Editing an antibody Fv against a MerR family regulator

Target, a MerR family transcriptional regulator from Anaerostipes (possibly a single domain): MKTVREVSRLTDVSVRTFDYYDEIGLLCPDRVTEAGYGLYVTRALERLQNILLFRELEFSLKDIREILDRSDFDRQKALDQQI

Starting Fv: VH: QVQLPESGPRLVKPSETLSLTCSVSGESISNLDYSWTWIRQHPGKGLEWIGNIAATGFTKYSPSLKTRLTISIDTSKNQFYLRLNSATAADTAVYYCARIELLESESFHPYYGIDVWGQGTTVTVSS VL: DIVMTQSPLSLPVTPGEPASISCRSSQSLVDSGGDTLLDWYLQKPGQSPQLLIYLASNRFSGVPDRFSGSGSGTYFTLKISRVEAEDVGVYYCMQTFESPLTFGQGTKVEIK

Structure prediction before any mutation:
Amino acid sequence: MKTVREVSRLTDVSVRTFDYYDEIGLLCPDRVTEAGYGLYVTRALERLQNILLFRELEFSLKDIREILDRSDFDRQKALDQQI
Amino acid sequence: QVQLPESGPRLVKPSETLSLTCSVSGESISNLDYSWTWIRQHPGKGLEWIGNIAATGFTKYSPSLKTRLTISIDTSKNQFYLRLNSATAADTAVYYCARIELLESESFHPYYGIDVWGQGTTVTVSS
Amino acid sequence: DIVMTQSPLSLPVTPGEPASISCRSSQSLVDSGGDTLLDWYLQKPGQSPQLLIYLASNRFSGVPDRFSGSGSGTYFTLKISRVEAEDVGVYYCMQTFESPLTFGQGTKVEIK
Repeated sequence: MKTVREVSRLTDVSVRTFDYYDEIGLLCPDRVTEAGYGLYVTRALERLQNILLFRELEFSLKDIREILDRSDFDRQKALDQQI
Repeated sequence: QVQLPESGPRLVKPSETLSLTCSVSGESISNLDYSWTWIRQHPGKGLEWIGNIAATGFTKYSPSLKTRLTISIDTSKNQFYLRLNSATAADTAVYYCARIELLESESFHPYYGIDVWGQGTTVTVSS
Repeated sequence: DIVMTQSPLSLPVTPGEPASISCRSSQSLVDSGGDTLLDWYLQKPGQSPQLLIYLASNRFSGVPDRFSGSGSGTYFTLKISRVEAEDVGVYYCMQTFESPLTFGQGTKVEIK
């Protein structure tokens, strides 16, 4: 597990961006420590990669949340349907 | 019509916990377009932001209150809560719950404005 | 913390005349997207605050067009083109640029 600061350094995504994604329900930490810091696992980093990909393709954050929350999510299928 | 009535004890003794409930009606507190806010107003003074909570459980707290402050949410009851430990006379105020609209933008500054306010409840901290 | 400073703190008005309130922030409220993250609120006597203006210049739904907001950066103005008796109360600016959210001290508008 990694703190929000650690994932921020690894991904070059600001802590503020992670907090915003948590507030809007797009990417939430897997746990919150007693000190109040979010902890992220590998699946969270994979979800972040998909978020950043769809953002470069100019999807709205609400659309990205709906796409990634579907139980049948497949990145290649979602990209093909964009066409 | 969205309404946000506040409820809880109007008199709190020093050192005890100030506890308030905001009951949201007219919409779901789970709506991710919004964050839920506590604000207070001391007698004869201006407005002070206390903190926010999202349906996800994400919180932001005023740094001056953070060590004593817990804001929580219960989506099944459509309510959110204020808990302020170790109350003092300085906590005497009118307390408002409110709704703040979240921005979806590149800026990542999540708020447009506080568009729905409760009617306010006066809490007095006195022996 | 961003300090918000309002002027004047008290503003006696005559109905039918214009009124102007200023608000100054200790740092720029313009975000990376070009939005100015400044709200105006009115608290009428005995009432809860109500949103008037968001993003410095946008009137909230149901707000009369005699209210207008302007400004960018660190200096902001709320104008009332023709004051009505129902416009009395305390006006607050608030920044949403960063936590903690902070209000100005308020400007009390009252009939002379």

The starting binder covers a helical stretch of the target from Arg16 to Glu23 and reaches across to target Leu61, Lys62 and Arg65, using its three heavy-chain CDRs. Binder residues are marked HC (heavy chain) or LC (light chain), and unmarked residues are the target's. Numbering is sequential along each chain. All structures and outcomes here are computed, and none has been tested experimentally.

Step 1. It seems that HC Phe58Gly, when placed in the running best, is highly unfavorable to predicted binding. In CDR-H2, the phenylalanine lies across target Asp19, Asp22 and Glu23. With glycine, the complex cannot be modelled reliably. The ring probably supplies a broad surface against this helix, and glycine both removes it and loosens the loop. The starting design stays.

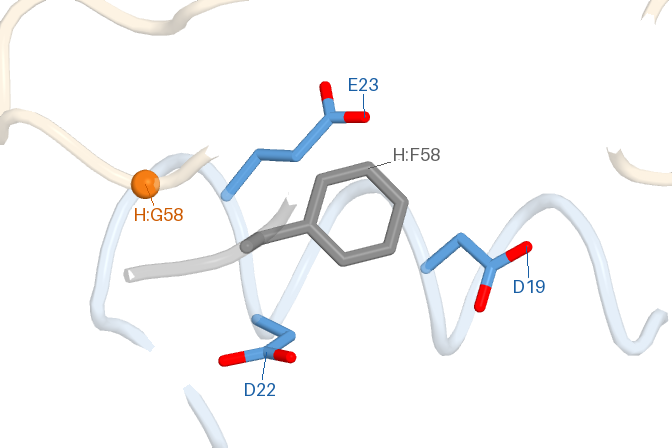
HC Phe58Gly beside target Asp19, Asp22 and Glu23, with the old side chain gray, the new one orange and target residues blue. In every panel, a dashed line is a polar contact in that particular model; the text follows the consensus of the predictions, so the two can differ.

Step 2. In the event of HC Leu102Gly, predicted affinity falls sharply. This CDR-H3 leucine rests against target Glu23, and without it no dependable binding arrangement emerges. Lost nonpolar bulk and a more flexible loop could both contribute. The leucine stays.

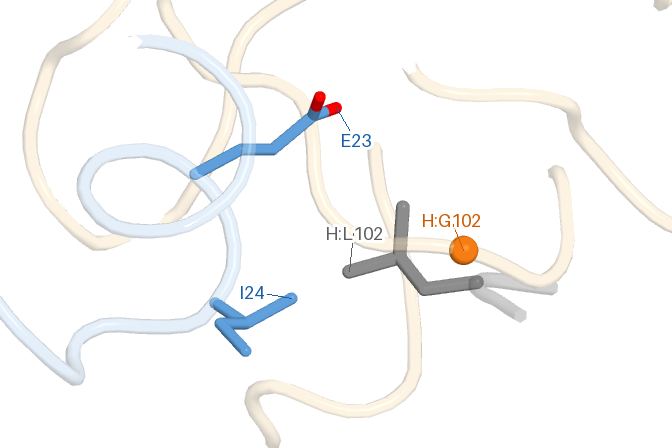
HC Leu102Gly laid onto the earlier design's pose, with target Glu23 and Ile24.

Step 3. HC Phe108His, applied to this binder, yields a tighter predicted binder. The CDR-H3 phenylalanine sits against target Thr17 and Tyr20. The pose shifts, and histidine lies instead along target Glu58, Phe59 and Ser60, hydrogen bonding to the Glu58 backbone and, through its own backbone, to Arg55. A smaller, polar ring plausibly suits this loop's exposed backbone.

Elsewhere, HC Leu102 gains contact with target Tyr20 and Ile24, and the HC Pro110 backbone bonds to Arg16. HC Tyr111 lets go of Glu23, and HC Thr56 of Cys28. The benefit may come from this whole rearrangement. The variant becomes the running best.

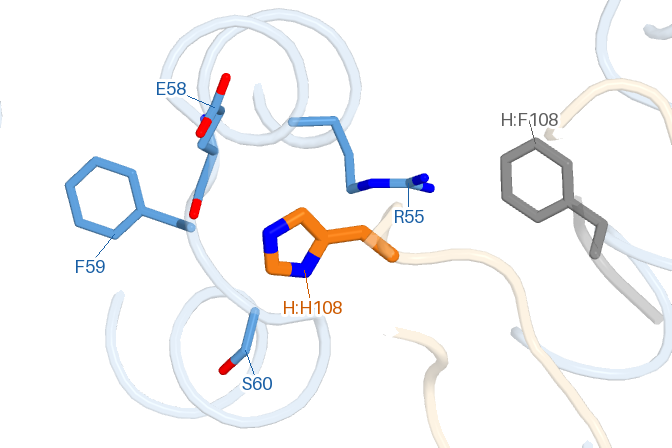
HC Phe108His, with the old binder laid onto the new pose, beside target Arg55, Glu58, Phe59 and Ser60.

Step 4. Adding HC Tyr112Ser is expected to make binding weaker. The CDR-H3 tyrosine leans on target Tyr20 and hydrogen bonds to Glu23, while the short serine keeps no lasting contact. HC Leu32 picks up target Ile24, but HC His108 loses its bond to Arg55. In this setting, apparently, nothing makes up for the lost contacts. The edit is set aside.

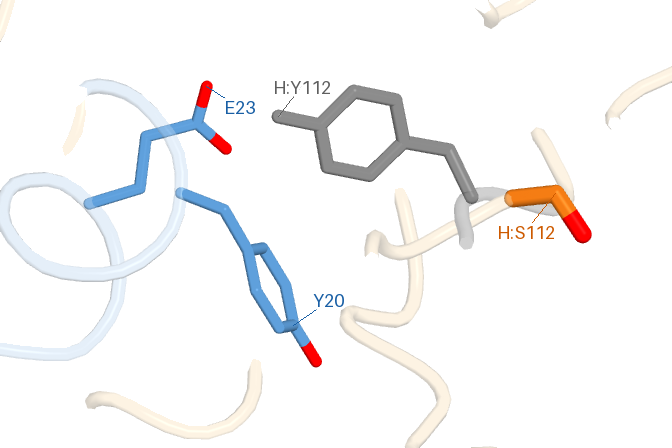
HC Tyr112Ser with target Tyr20 and Glu23.

Step 5. Versus the running best, the HC Tyr111Lys variant is predicted to be the weaker binder. The tyrosine only grazes target Tyr20, and lysine finds no consistent partner. Further along CDR-H3, however, HC His108 loses its hold on target Arg55 and Glu58. The ring may therefore support the loop's shape in a way that a flexible, charged chain cannot. Tyrosine stays.

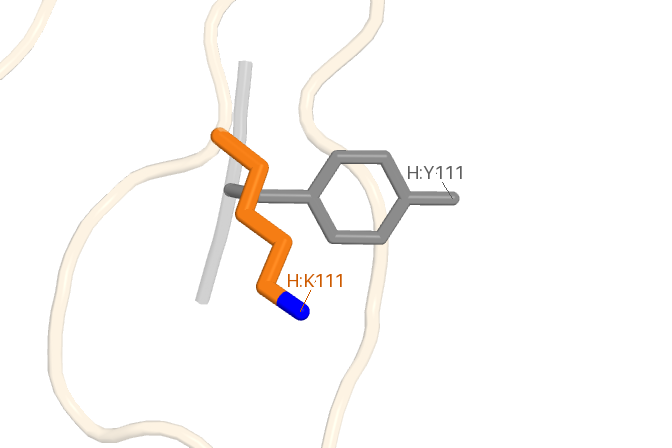
HC Tyr111Lys, with no target residue close enough to be drawn.

Step 6. Once HC Leu103Tyr is made, the modelled binder grips the target more loosely. Both residues hydrogen bond to target Tyr20 through their backbone, so the ring adds no contact. Meanwhile HC His108 loses its bond to the Glu58 backbone and its contact with Ser60. A rigid aromatic group here may disturb the rest of CDR-H3. The edit is dropped.

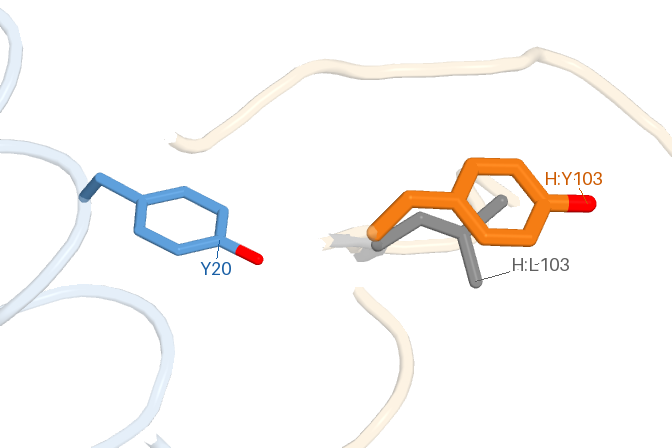
HC Leu103Tyr with target Tyr20.

Step 7. It seems that HC Leu32Pro is favorable to predicted binding. In CDR-H1, leucine brushes target Ile24 and Arg65, and proline is just as marginal against those two and Glu23. HC His108 also stops resting against Glu58. The contacts do not explain the gain, though proline might alter the shape of CDR-H1. This becomes the running best.

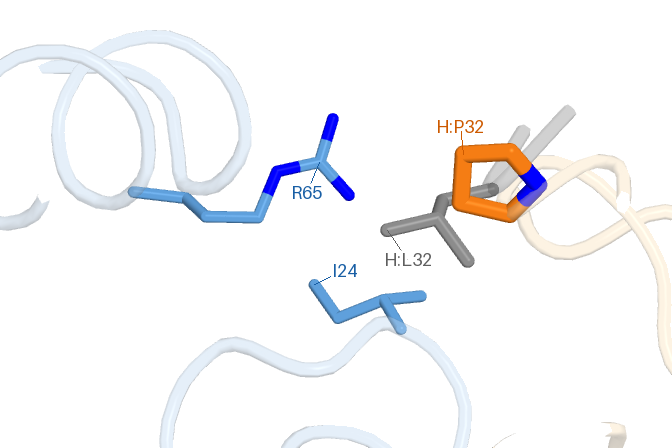
HC Leu32Pro with target Ile24 and Arg65.

Step 8. In the event of HC Leu103Arg + HC Tyr112Ser + HC Gly113Leu, predicted affinity increases. Within CDR-H3, HC Arg103 keeps the backbone bond to target Tyr20. HC Ser112 gives up the tyrosine's bond to Glu23 and only skims Tyr20, and HC position 113 has no sustained target contact before or after.

These contacts offer no explanation, and no single edit can take the credit. The serine is predicted to hurt when made alone in step 4, so its cost is either offset here or dependent on its surroundings. All three edits carry forward into the running best.

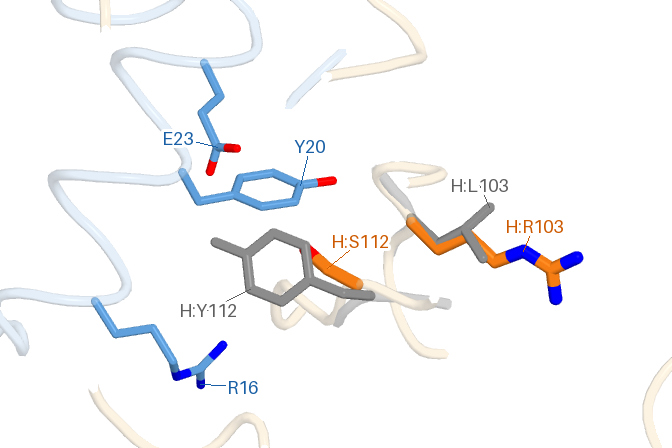
HC Tyr112Ser and HC Leu103Arg with target Arg16, Tyr20 and Glu23.

Step 9. HC Ser112Asp, applied to this binder, yields a looser predicted binder. Where serine lightly meets target Tyr20, aspartate puts a negative charge close to Glu23. Repulsion between the two carboxylates is the likely cause, even though HC His108 recovers its contact and hydrogen bond with Glu58. Serine stays.

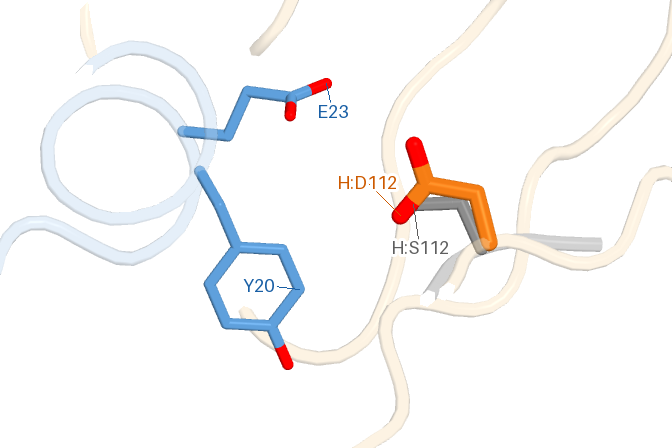
HC Ser112Asp with target Tyr20 and Glu23.

Step 10. Adding HC Tyr111Phe should leave predicted binding about the same. Either ring makes only glancing contact with target Arg16 and Tyr20, although the LC Phe97 backbone loses its bond to Arg16 in the variant. Taken with step 5, this suggests that the ring matters and its hydroxyl is dispensable. The running best keeps tyrosine.

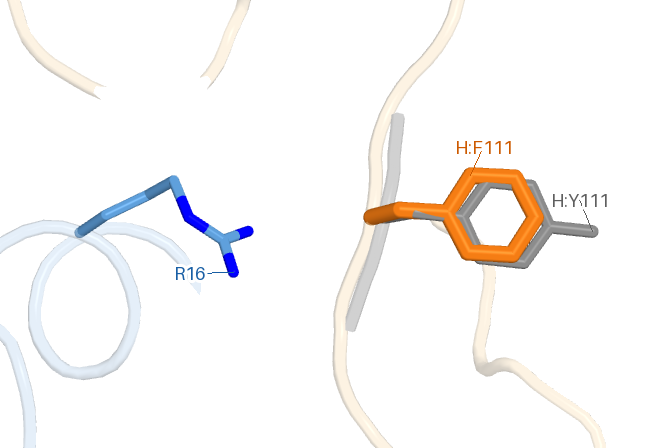
HC Tyr111Phe with target Arg16.

Step 11. Versus the running best, the LC Phe97Leu variant is predicted to be about as good a binder. The CDR-L3 phenylalanine hydrogen bonds to target Arg16 through its backbone, while leucine just brushes that residue. As in step 10, the bond appears to cost little when lost. The edit is not kept.

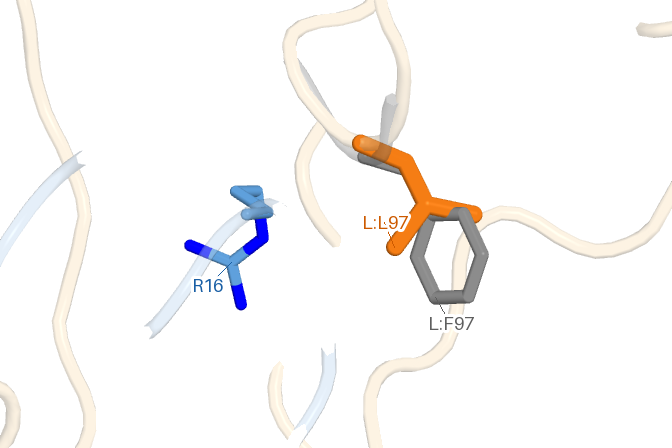
LC Phe97Leu with target Arg16.

Step 12. Once HC Ser35Met + HC Pro110Arg + LC Phe97Leu is made, the binder is expected to grip the target far more loosely. Beforehand, HC Ser35 in CDR-H1 sits against target Glu23 and hydrogen bonds to it. HC Pro110 in CDR-H3 nestles among Thr17, Tyr20 and Leu61, with its backbone bonded to Arg16. The variant has no trustworthy modelled pose.

Since the LC edit is tolerated alone, suspicion falls on the HC pair, though their effects cannot be separated. Methionine lacks serine's hydroxyl, and arginine brings length and charge to a snug, largely nonpolar spot. None of the edits is kept.

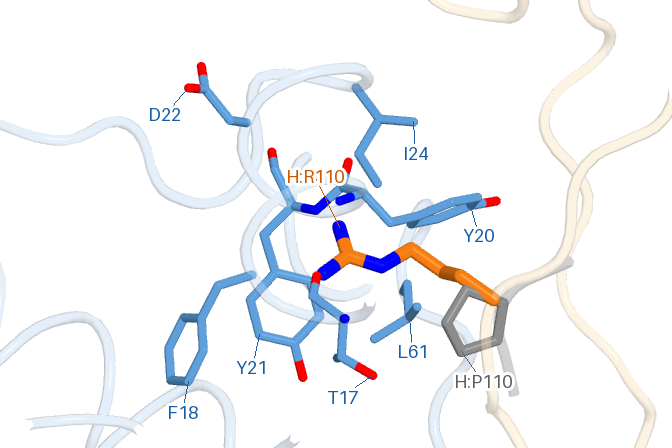
HC Pro110Arg laid onto the earlier design's pose, with target residues including Thr17, Tyr20 and Leu61.

Step 13. It seems that HC Leu102Gly + HC Pro110Asp + LC Thr96Ser is strongly unfavorable to predicted binding. In the running best, HC Leu102 covers target Tyr20, Glu23 and Ile24, HC Pro110 also presses on Tyr20, and LC Thr96 in CDR-L3 scarcely reaches Arg16. No reliable complex is found after the edits. The glycine is damaging alone in step 2 and could suffice here, so the parts played by aspartate and serine are unknown. The running best stands.

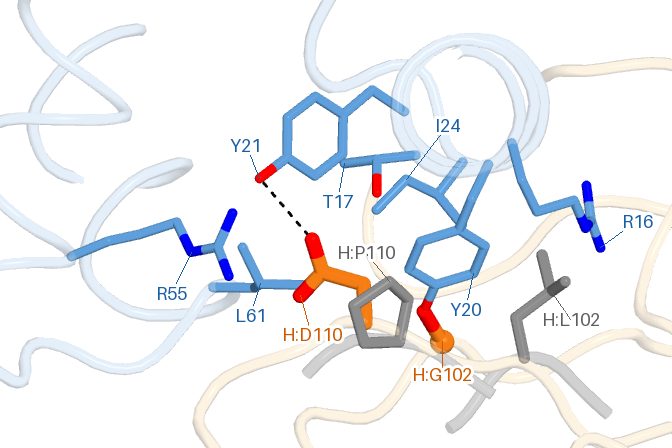
HC Pro110Asp and HC Leu102Gly with target residues including Arg16, Thr17, Tyr20, Ile24 and Leu61.

Step 14. In the event of LC Phe97Asn, predicted affinity stays roughly level. The backbone bond to target Arg16 again gives way to a faint contact. Aromatic, aliphatic and polar residues all fare alike here, which suggests that this side chain contributes little. Phenylalanine stays.

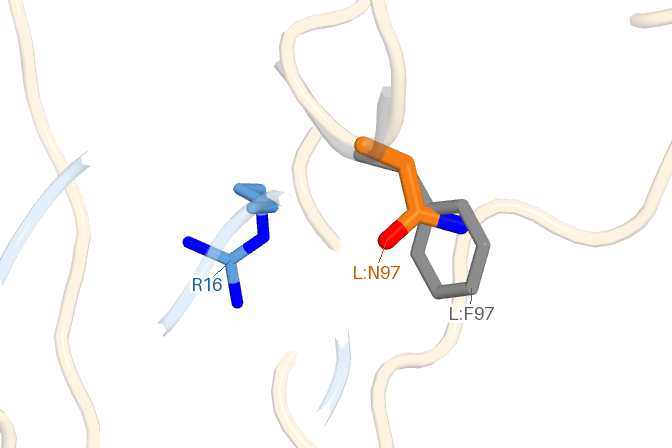
LC Phe97Asn with target Arg16.

Step 15. HC Lys60Val + HC His108Tyr + LC Thr96Asp, applied to this binder, yields a much looser predicted binder. Before the edits, HC Lys60 in CDR-H2 forms a salt bridge with target Asp19, HC His108 bonds to Arg55 and lies against Phe59 and Ser60, and LC Thr96 is at the fringe of Arg16. Afterwards the binder cannot be placed with confidence. Valine cannot form the salt bridge, and tyrosine may be too large for the histidine's place, but no edit is tested alone. All three are discarded.

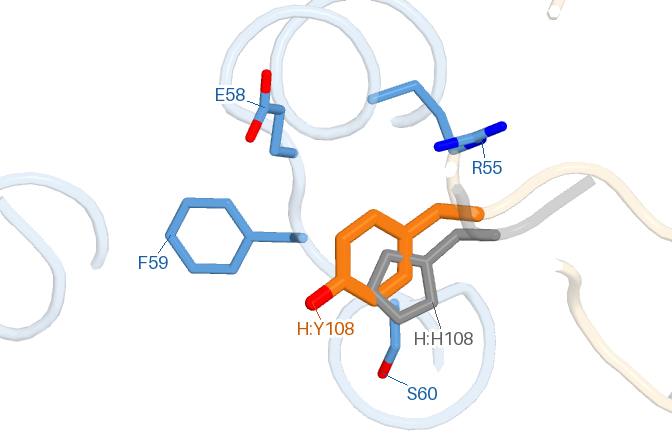
HC His108Tyr with target Arg55, Glu58, Phe59 and Ser60.

Step 16. Adding LC Leu37Glu is expected to make binding weaker. The CDR-L1 leucine rests against target Arg16. Glutamate forms a salt bridge with that arginine instead, and the LC Phe97 backbone bond disappears. That bond seems dispensable in earlier steps, so more probably the new ion pair fails to repay the lost nonpolar contact and the cost of stripping water from a charge. Leucine stays.

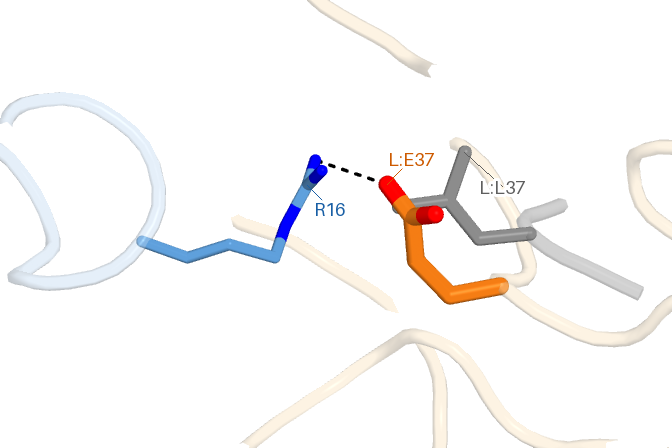
LC Leu37Glu with target Arg16.

Step 17. Versus the running best, the HC Glu104His variant is predicted to be the weaker binder. The CDR-H3 glutamate lies against target Ser60 and Leu61 and hydrogen bonds to the backbone of Leu61 and Lys62. A carboxylate suits the free backbone NH groups at the start of a helix. Histidine touches Tyr20 and Leu61 but makes neither bond.

The disruption spreads. HC Arg103 loses its bond to Tyr20, and HC His108 trades its Arg55 bond and Phe59 contact for simple contact with Arg55 and Leu61. The glutamate appears to anchor the loop, and it stays.

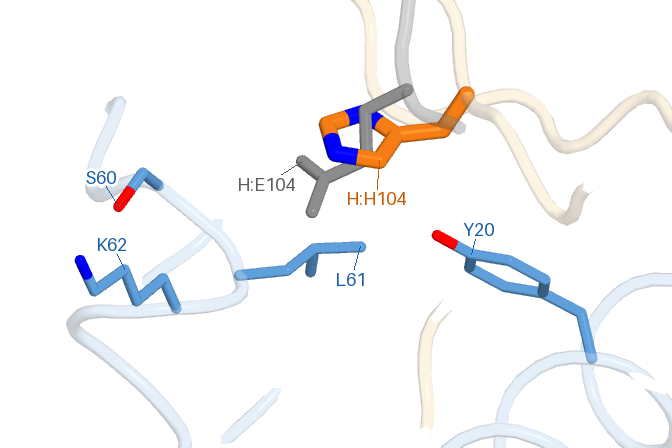
HC Glu104His with target Tyr20, Ser60, Leu61 and Lys62.

Step 18. Once HC Pro32His is made, the modelled binder grips the target about as tightly as the running best does. In place of proline's light contacts, histidine hydrogen bonds to the backbone of target Ile24 and rests against Arg65, while HC Thr56 gains a bond to Asp22. These additions may only balance whatever proline contributes to the loop. Proline stays.

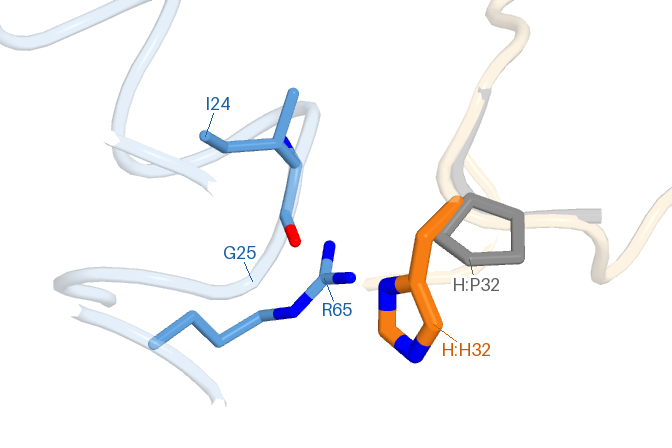
HC Pro32His with target Ile24, Gly25 and Arg65.

The overall best is the design from step 8, carrying HC Leu32Pro + HC Leu103Arg + HC Phe108His + HC Tyr112Ser + HC Gly113Leu. It is predicted to bind far better than the start, with a confidently modelled interface.

Final Fv: VH: QVQLPESGPRLVKPSETLSLTCSVSGESISNPDYSWTWIRQHPGKGLEWIGNIAATGFTKYSPSLKTRLTISIDTSKNQFYLRLNSATAADTAVYYCARIELRESESHHPYSLIDVWGQGTTVTVSS VL: DIVMTQSPLSLPVTPGEPASISCRSSQSLVDSGGDTLLDWYLQKPGQSPQLLIYLASNRFSGVPDRFSGSGSGTYFTLKISRVEAEDVGVYYCMQTFESPLTFGQGTKVEIK

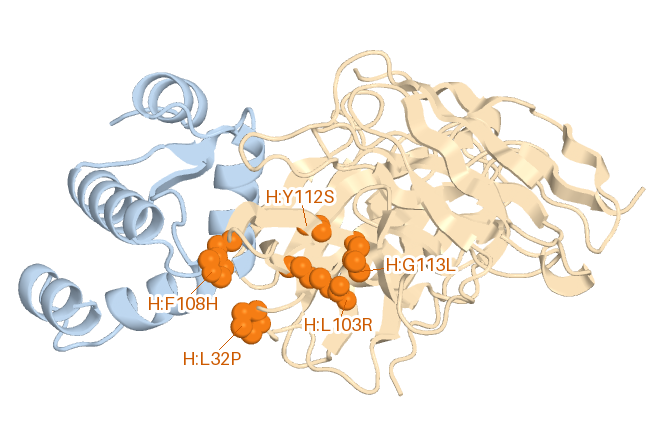
The whole final complex, with the target pale blue, the binder pale orange and the side chains that differ from the start as orange spheres.

Against this target, the predictions favor substantial nonpolar side chains over the helix bearing Asp19 to Ile24: a ring at HC 58 and leucine at HC 102. Polar partners surround them, with HC Ser35 at target Glu23 and HC Lys60 at Asp19, and HC Pro110 fits against Tyr20, although these three are only changed in combinations. Along target Arg55 to Lys62, the predictions favor histidine at HC 108 and a glutamate at HC 104 that bonds to the backbone. Salt bridges from HC Asp33 to Lys62 and from LC Asp31 to Arg16 are present but untested.

Beside target Arg16, leucine is preferred to glutamate at LC 37, while LC 97 is permissive. At the margins, the predictions favor a ring at HC 111, proline or histidine at HC 32, and HC Arg103, HC Ser112 and HC Leu113 as a set. They disfavor glycine at HC 58 or HC 102, tyrosine at HC 103, lysine at HC 111, histidine at HC 104, and a negative charge at HC 112 next to target Glu23.